Biochemist: A histidine sits on a loop at the edge of our site, near a helix rich in leucine and alanine. The target is a heme-binding protein from Clostridia, possibly just one domain of it.

The target sequence is: MNDTYAAKEITAALLDVLKAQGLCLKEALRLIEKAEKMAESIHVPMVITVVDQGGNMVAMHRMDDSLLASISISYSKAYTAAALRAPTEDAARDILPGQPLYGLQQTHPGRFCIFGGGLPIMKHGSLIGGLGVSGGTVEQDMAVARYALSAD

The starting design, a 77-residue minibinder, is: SRPEVLDLDDPDDRRLYDMVREGLRRRGYDVEDYFSPREFARTVSLGYRLLEAGASPAEVVRRLRRLYQAFLRAAAQ

Predicted structure:
Amino acid sequence: MNDTYAAKEITAALLDVLKAQGLCLKEALRLIEKAEKMAESIHVPMVITVVDQGGNMVAMHRMDDSLLASISISYSKAYTAAALRAPTEDAARDILPGQPLYGLQQTHPGRFCIFGGGLPIMKHGSLIGGLGVSGGTVEQDMAVARYALSAD
Amino acid sequence: SRPEVLDLDDPDDRRLYDMVREGLRRRGYDVEDYFSPREFARTVSLGYRLLEAGASPAEVVRRLRRLYQAFLRAAAQ
Repeated sequence: MNDTYAAKEITAALLDVLKAQGLCLKEALRLIEKAEKMAESIHVPMVITVVDQGGNMVAMHRMDDSLLASISISYSKAYTAAALRAPTEDAARDILPGQPLYGLQQTHPGRFCIFGGGLPIMKHGSLIGGLGVSGGTVEQDMAVARYALSAD
Repeated sequence: SRPEVLDLDDPDDRRLYDMVREGLRRRGYDVEDYFSPREFARTVSLGYRLLEAGASPAEVVRRLRRLYQAFLRAAAQ
């Protein structure tokens, strides 16, 4: 039996197995640890949150000396990215006064965060969760979030 | 045929291990999030041996899922 053929068939079978599991805790923690490495490298203490496809908390890490506000903000960023299936910064344009979705945040009071730092977690074009990063500037939060989700 | 757990010091076993790992990585799955190296070596070996025995794709999925569930239960102890 050809090893290339076997590897392809085993890979296909494992994709089926792992896709059925959805976002697991180990994957959430690995994403958070990757985000923490970037946050440490830029010397910004952050709060990092992962939610599942329903927007429910899977894991949150508070880095020492992170901002109190970042606890709720990181969760809201993760929730918003999962709920809208888009980076949180993308919603900002459409919710400004005079724009079509002005008032969107009031449909989910206390839940939505529309500035950068939240990204959807996607596999094979399917949403499996959301990642939220808070503690620095919007640009730093987004850089950390993008690094955590980079495929390499 | 291959052993129950791939011997990662054997070049042929290492190659198969790495091919499956890379295949999953290209599809967005880091195997380290789901398996220890030994668990993955065992999983890939089982998949190979099932294919060698003529198992259907559905049977390979079923058996690999059962093995993965066993790993999850063991980790919960």

Structural biologist: Every structure and every effect on binding here is computed by a model, not measured. Each candidate is made from the best design so far, the template, and compared with it. All mutations are in the binder.

Biochemist: In the binder's loop, Tyr34 lies against target Leu18 and Cys24 and hydrogen-bonds to target Glu27, while Phe35 also meets Leu18. With glycine in place of Tyr34 and leucine in place of Phe35, do we lose affinity?

Structural biologist: No, predicted affinity is kept, and the template stays. Both new residues only graze target Lys26. The binder shifts, bringing its Leu24 onto target Leu18 and its Tyr29 onto target His124, which may compensate for the missing rings.

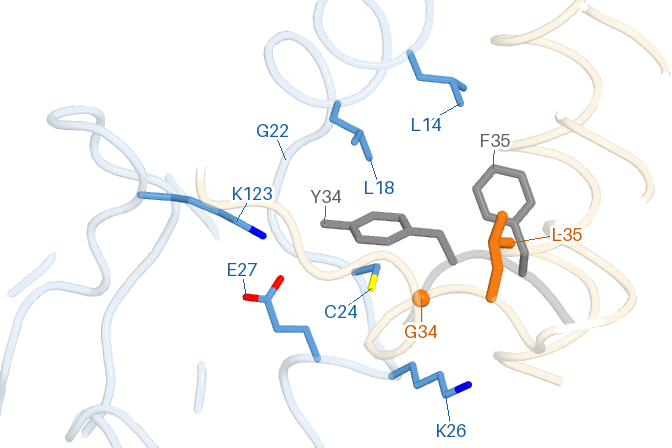
Glycine in place of Tyr34 and leucine in place of Phe35, near target Leu18, Lys26 and Glu27, with old side chains gray, new ones orange and target residues blue. Only one of the repeated predictions is pictured each time, with dashes for its possible hydrogen bonds; the text goes by what most predictions agree on, which may be fewer bonds.

Biochemist: Leu24, in the first helix, rests on target Thr11, Leu14 and Leu15. True or false: glycine in place of Leu24 would cost some binding.

Structural biologist: False; predicted binding is retained, with no reason to switch templates. Glycine hardly reaches Thr11 and Leu15, but binder Phe35 picks up target Leu14 and binder Val60 meets target Ala13, perhaps offsetting the loss.

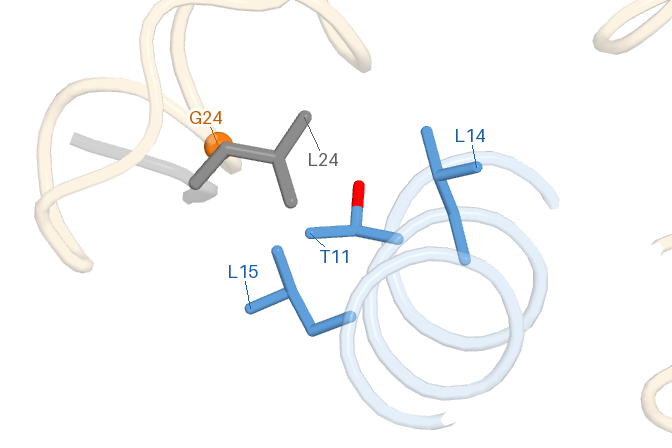
Glycine in place of Leu24, with target Thr11, Leu14 and Leu15.

Biochemist: Next door, Arg25 has no lasting contact with the target. Does methionine in place of Arg25 sacrifice binding strength?

Structural biologist: No, modelled strength is preserved, and we keep the template. Methionine finds no steady partner either, so this side chain probably matters little to the interface.

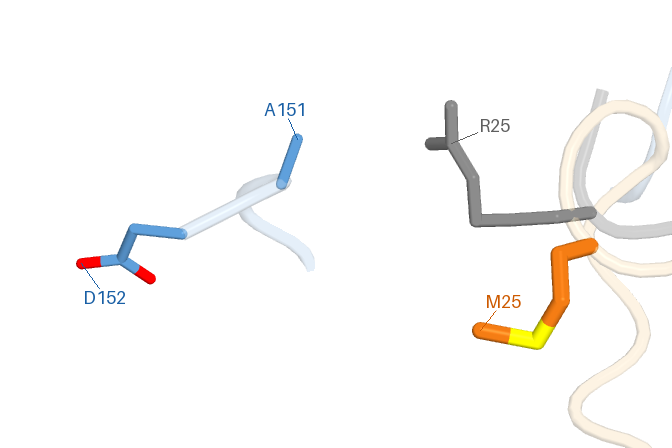
Methionine in place of Arg25, with target Ala151 and Asp152.

Biochemist: Leu72, in the third helix, just brushes target Gln21. Does glutamine in place of Leu72 bring stronger binding?

Structural biologist: No; predicted binding roughly matches the template, so leucine stays. Glutamine makes no stable contact, but there seems little to lose.

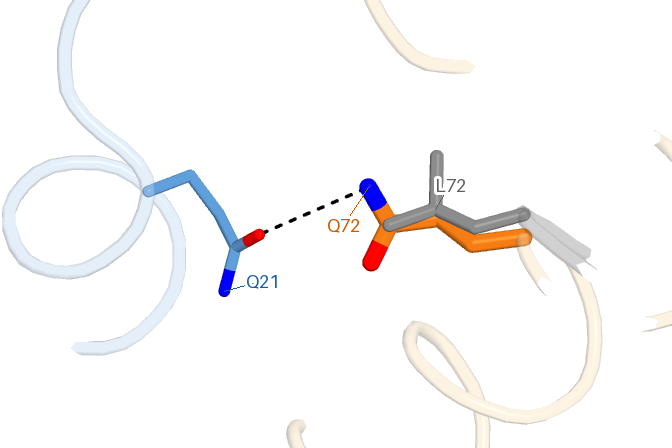
Glutamine in place of Leu72, with target Gln21.

Biochemist: In that helix, Val61 sits against target Ala13 and Asp16, and Gln69 grazes target Gln21. What happens to affinity with alanine in place of Val61 and glutamate in place of Gln69?

Structural biologist: Predicted affinity falls, so we drop the pair. The binder repositions: Ala61 now meets target Ala7 and Lys8, Glu69 has no steady partner, and binder Arg27 forms a salt bridge with target Glu9. Valine may help hold the helices in register, but the two mutations cannot be separated.

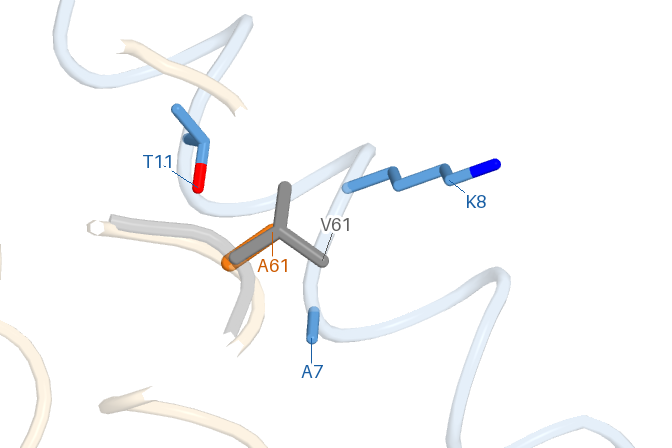
Alanine in place of Val61, with target Ala7, Lys8 and Thr11, the old binder laid onto the new pose.

Biochemist: Asp30, in the loop, makes no steady target contact. If we put arginine in place of Asp30, do we lose affinity?

Structural biologist: No, the model says we gain it, and this becomes the template. The new arginine lies against the target's own Arg30. Although their charges are alike, the flat ends of arginines can stack, and that added contact may outweigh the repulsion.

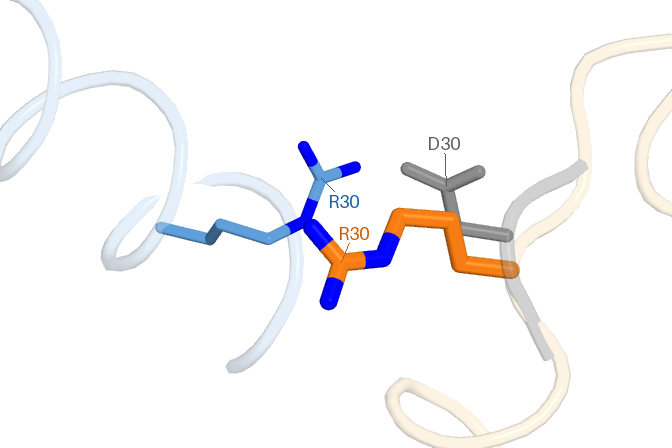
Arginine in place of binder Asp30, with target Arg30.

Biochemist: Arg27, in the first helix, leans on target Leu15 and His124. True or false: tyrosine in place of Arg27 would cost some binding.

Structural biologist: False; it gains predicted binding, and Tyr27 joins Arg30 in the template. The partners are unchanged, so the contacts alone don't explain it. A broad, uncharged ring plausibly suits a leucine and a histidine better than a flexible, charged chain.

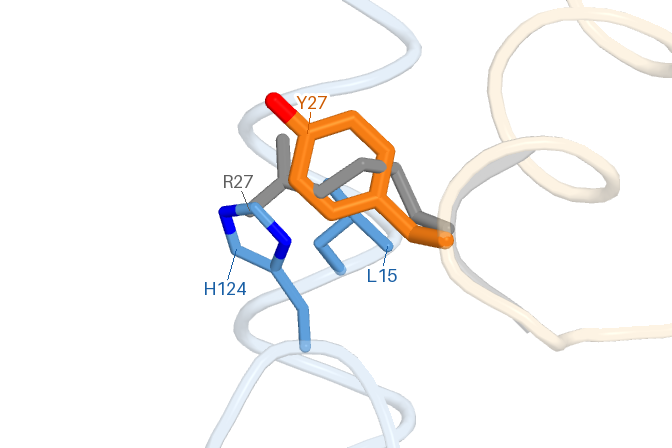
Tyrosine in place of Arg27, with target Leu15 and His124.

Biochemist: Back to Leu24, against target Thr11, Leu14 and Leu15. Does tyrosine in place of Leu24 sacrifice binding strength?

Structural biologist: Yes, strength drops in the prediction, so leucine remains. Tyrosine keeps Leu14 and Leu15 but trades Thr11 for target Leu18, which binder Phe35 loses. Since glycine is tolerated here, crowding is the likelier problem.

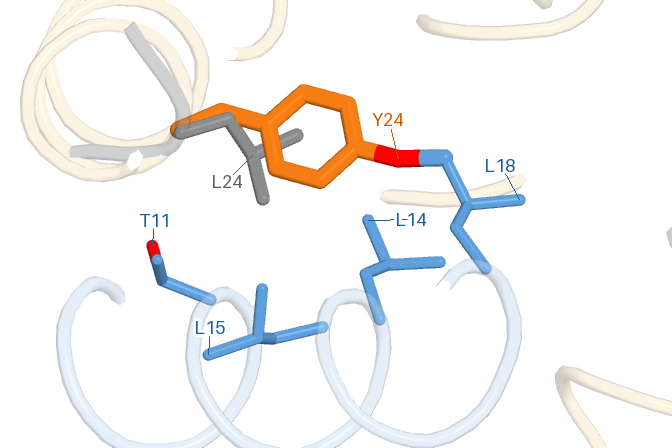
Tyrosine in place of Leu24, with target Thr11, Leu14, Leu15 and Leu18.

Biochemist: Glu32, in the loop, skims target Lys26. Does aspartate in place of Glu32 bring stronger binding?

Structural biologist: No; computed binding is about level, and the template stands. Aspartate hydrogen-bonds to Lys26 through the backbone, which presumably depends little on side-chain length.

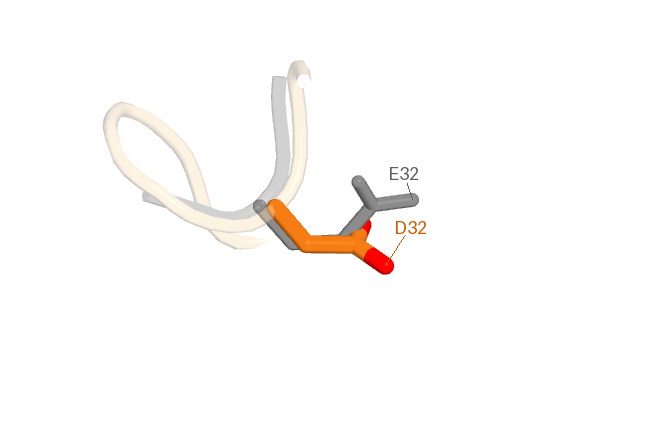
Aspartate in place of Glu32, with no target residue close enough to be drawn.

Biochemist: Arg2, near the binder's start, forms a salt bridge with target Asp3, and Tyr27 covers target Leu15 and His124. What happens to affinity with lysine in place of Arg2 and histidine in place of Tyr27?

Structural biologist: Expected affinity falls, and neither is kept. Lysine loses the salt bridge, while histidine retains tyrosine's partners with a smaller, more polar ring. Either change could be responsible.

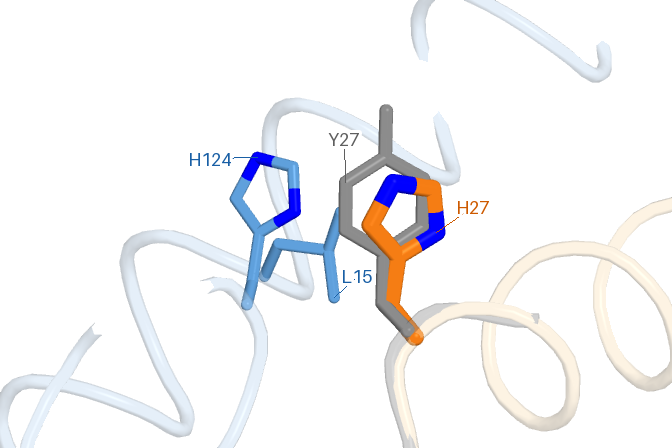
Histidine in place of Tyr27, with target Leu15 and His124.

Biochemist: Asp33, in the loop, makes a salt bridge with target Arg30 and lies against the like-charged target Glu27. With serine in place of Asp33, do we lose affinity?

Structural biologist: Yes, predicted affinity falls sharply, so aspartate stays. Serine hydrogen-bonds to Glu27, but the salt bridge goes, as does binder Tyr34's hydrogen bond to Glu27. The charge pairing seems worth far more than relief from the neighbouring acid.

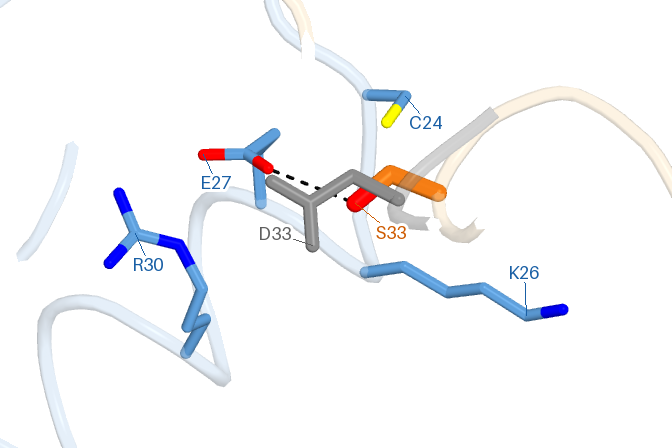
Serine in place of Asp33, with target Cys24, Lys26, Glu27 and Arg30.

Biochemist: Thr43, in the second helix, touches target Leu14, while Ala75, in the third, has no steady partner. True or false: methionine in place of Thr43 with arginine in place of Ala75 would cost some binding.

Structural biologist: False; modelled binding improves, and both enter the template. Methionine stays on Leu14, and Arg75 makes no lasting contact. Binder Tyr34 now nestles against target Glu27, and binder Leu72 against target Gln21. A longer nonpolar chain may suit Leu14, though neither mutation can be credited alone.

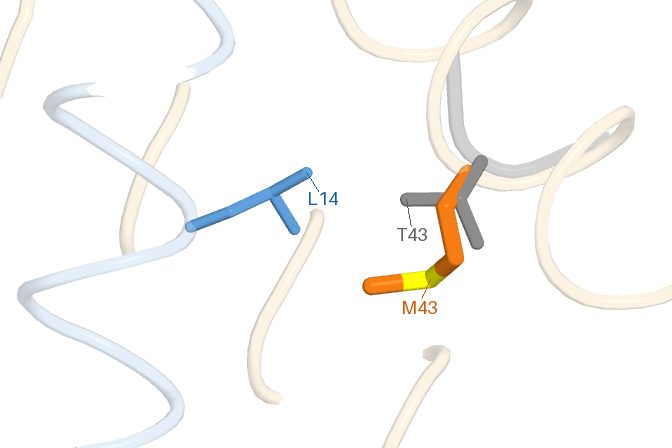
Methionine in place of Thr43, with target Leu14.

Biochemist: In this template, binder Arg30 lies against target Arg30 and also forms a salt bridge with target Asp152. Does histidine in place of Arg30 sacrifice binding strength?

Structural biologist: Yes, predicted strength is lost, and we keep arginine. Histidine touches and hydrogen-bonds to target Arg30 but misses Asp152, and the newly gained packing of binder Tyr34 and Leu72 disappears. Arginine's reach and positive charge probably both help.

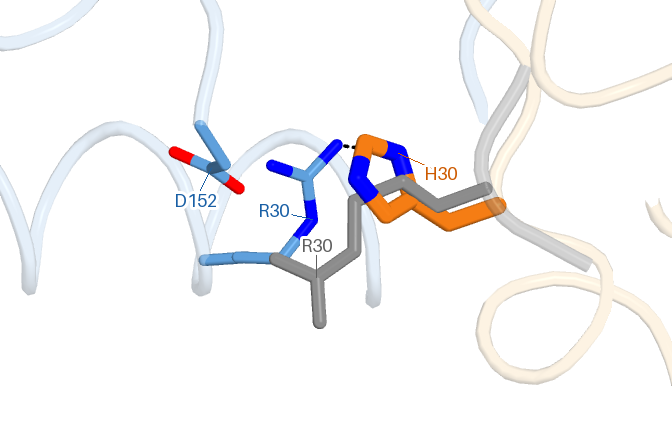
Histidine in place of binder Arg30, with target Arg30 and Asp152.

Biochemist: Gly47, in the second helix, only just meets target Ile10. Does histidine in place of Gly47 bring stronger binding?

Structural biologist: No, computed binding weakens, so glycine stays. Histidine presses against target Glu9 and Ile10, and other binder residues gather on Ile10. But binder Leu51, Val61 and Leu64 lose target Ile10, Asp16 and Leu14, respectively. The ring seems to act as a wedge in a close fit.

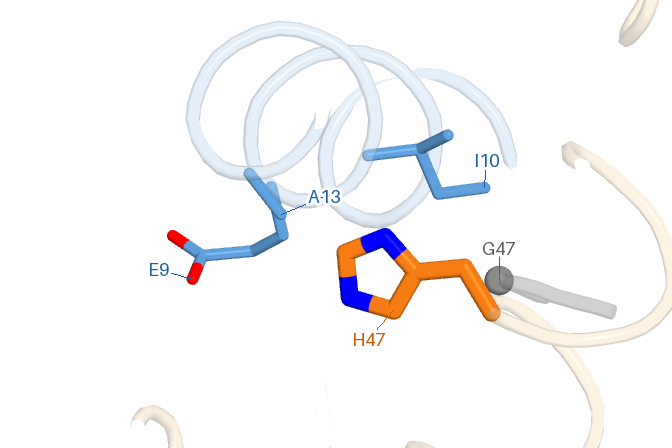
Histidine in place of Gly47, with target Glu9, Ile10 and Ala13.

Biochemist: Tyr27 covers target Leu15 and His124, and binder Arg30 engages target Arg30 and Asp152. What happens to affinity with aspartate in place of Tyr27 and asparagine in place of Arg30?

Structural biologist: It falls steeply in the prediction, and the template is unchanged. Asp27 leaves tyrosine's partners and ends up near the like-charged target Glu9, while Asn30 holds nothing steadily. Lost packing, repulsion and the missing salt bridge may all contribute.

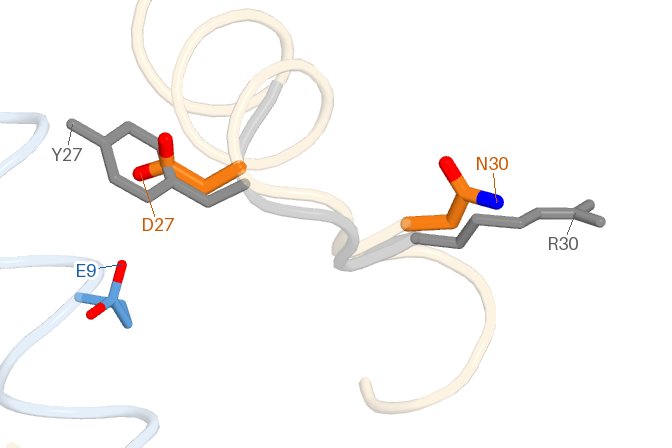
Aspartate in place of Tyr27 and asparagine in place of Arg30, with target Glu9, the old binder laid onto the new pose.

Biochemist: Take Asp33 again, paired with target Arg30 and beside target Glu27. With glutamine in place of Asp33, do we lose affinity?

Structural biologist: Yes, modelled affinity drops a long way, so we discard it. Glutamine lies along target Lys26 and Glu27 and hydrogen-bonds to the latter, while binder Tyr34 loses Glu27. Like serine, it has no charge to offer target Arg30, the likely common cause.

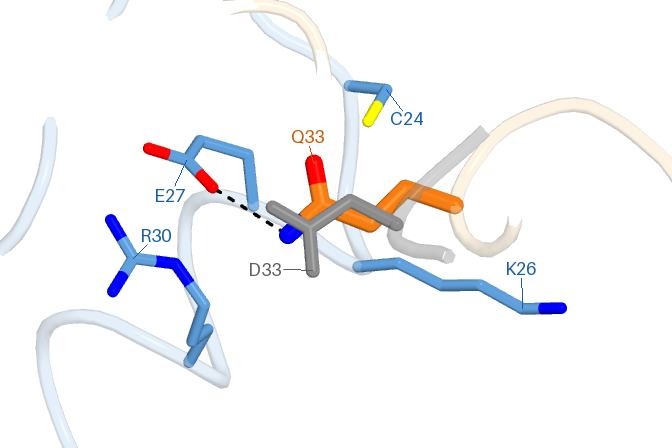
Glutamine in place of Asp33, with target Cys24, Lys26, Glu27 and Arg30.

Biochemist: Asp33 still has that salt bridge, and Glu52, in the second helix, brushes target Met1. True or false: serine in place of Asp33 with arginine in place of Glu52 would cost some binding.

Structural biologist: True, much predicted binding is lost, and neither is adopted. Arg52 settles against Met1, but serine again bonds to target Glu27 without holding target Arg30. Serine alone is similarly costly in the earlier template, so it probably explains this too.

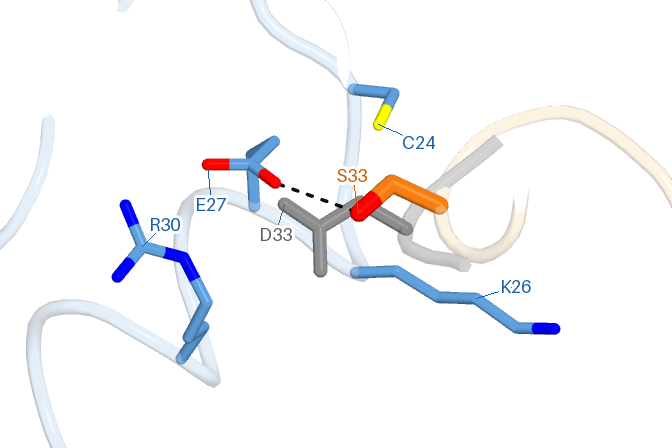
Serine in place of Asp33, with target Cys24, Lys26, Glu27 and Arg30.

Biochemist: Tyr29, in the loop, nestles among target Leu15, Leu18 and Lys123, and Gln69 now hydrogen-bonds to target Gln21. Does arginine in place of Tyr29, with histidine in place of Gln69, sacrifice binding strength?

Structural biologist: Yes, a great deal in the prediction, so the template holds. Arginine still touches Leu18 and hydrogen-bonds to the target backbone at Leu18 and Gly22, but gives up Leu15 and Lys123. His69 loses Gln21. A charge may sit poorly among those leucines, though the blame cannot be divided.

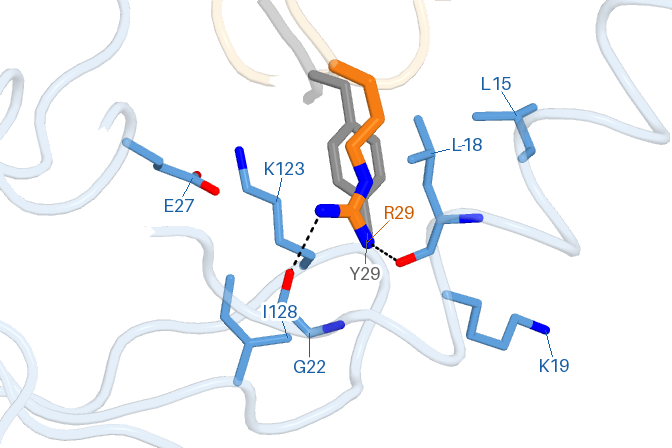
Arginine in place of Tyr29, with target Leu15, Leu18, Gly22 and Lys123 among the residues drawn.

Biochemist: Which design comes out best overall, and what does this target want?

Structural biologist: The best carries Tyr27, Arg30, Met43 and Arg75. It is predicted to bind far better than the starting design, with a confidently modelled interface.

Its sequence is: SRPEVLDLDDPDDRRLYDMVREGLRRYGYRVEDYFSPREFARMVSLGYRLLEAGASPAEVVRRLRRLYQAFLRARAQ

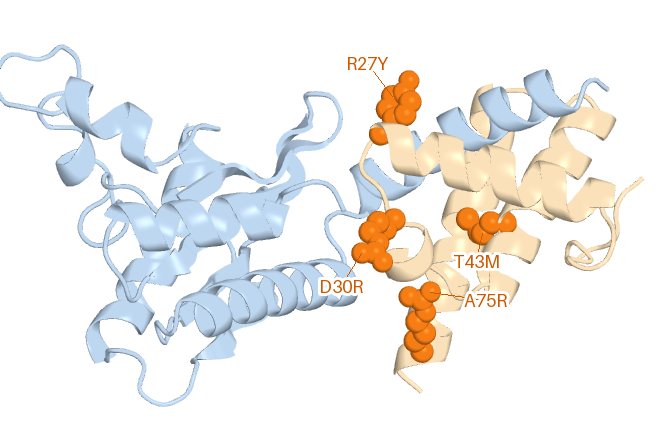
The whole final complex, target pale blue and binder pale orange, with side chains that differ from the start as orange spheres.

Structural biologist: The predictions favor nonpolar cover along the target helix from Ala7 to Leu18, supplied by binder residues including Val20, Leu24, Met43, Leu51, Val61, Leu64 and Tyr68. They favor tyrosine at binder position 27, against target Leu15 and His124. Keeping binder Tyr29, Arg2 and Gln69 looks prudent, although each is changed only alongside another mutation.

The clearest predicted preference is for charge in the binder's loop: aspartate at 33 to pair with target Arg30, and arginine at 30 to lie against that same residue and reach target Asp152. Binder positions 25, 32 and 72 look more forgiving. The predictions argue against bulky rings at binder positions 24 and 47, and above all against trading Asp33's salt bridge for a neutral hydrogen bond.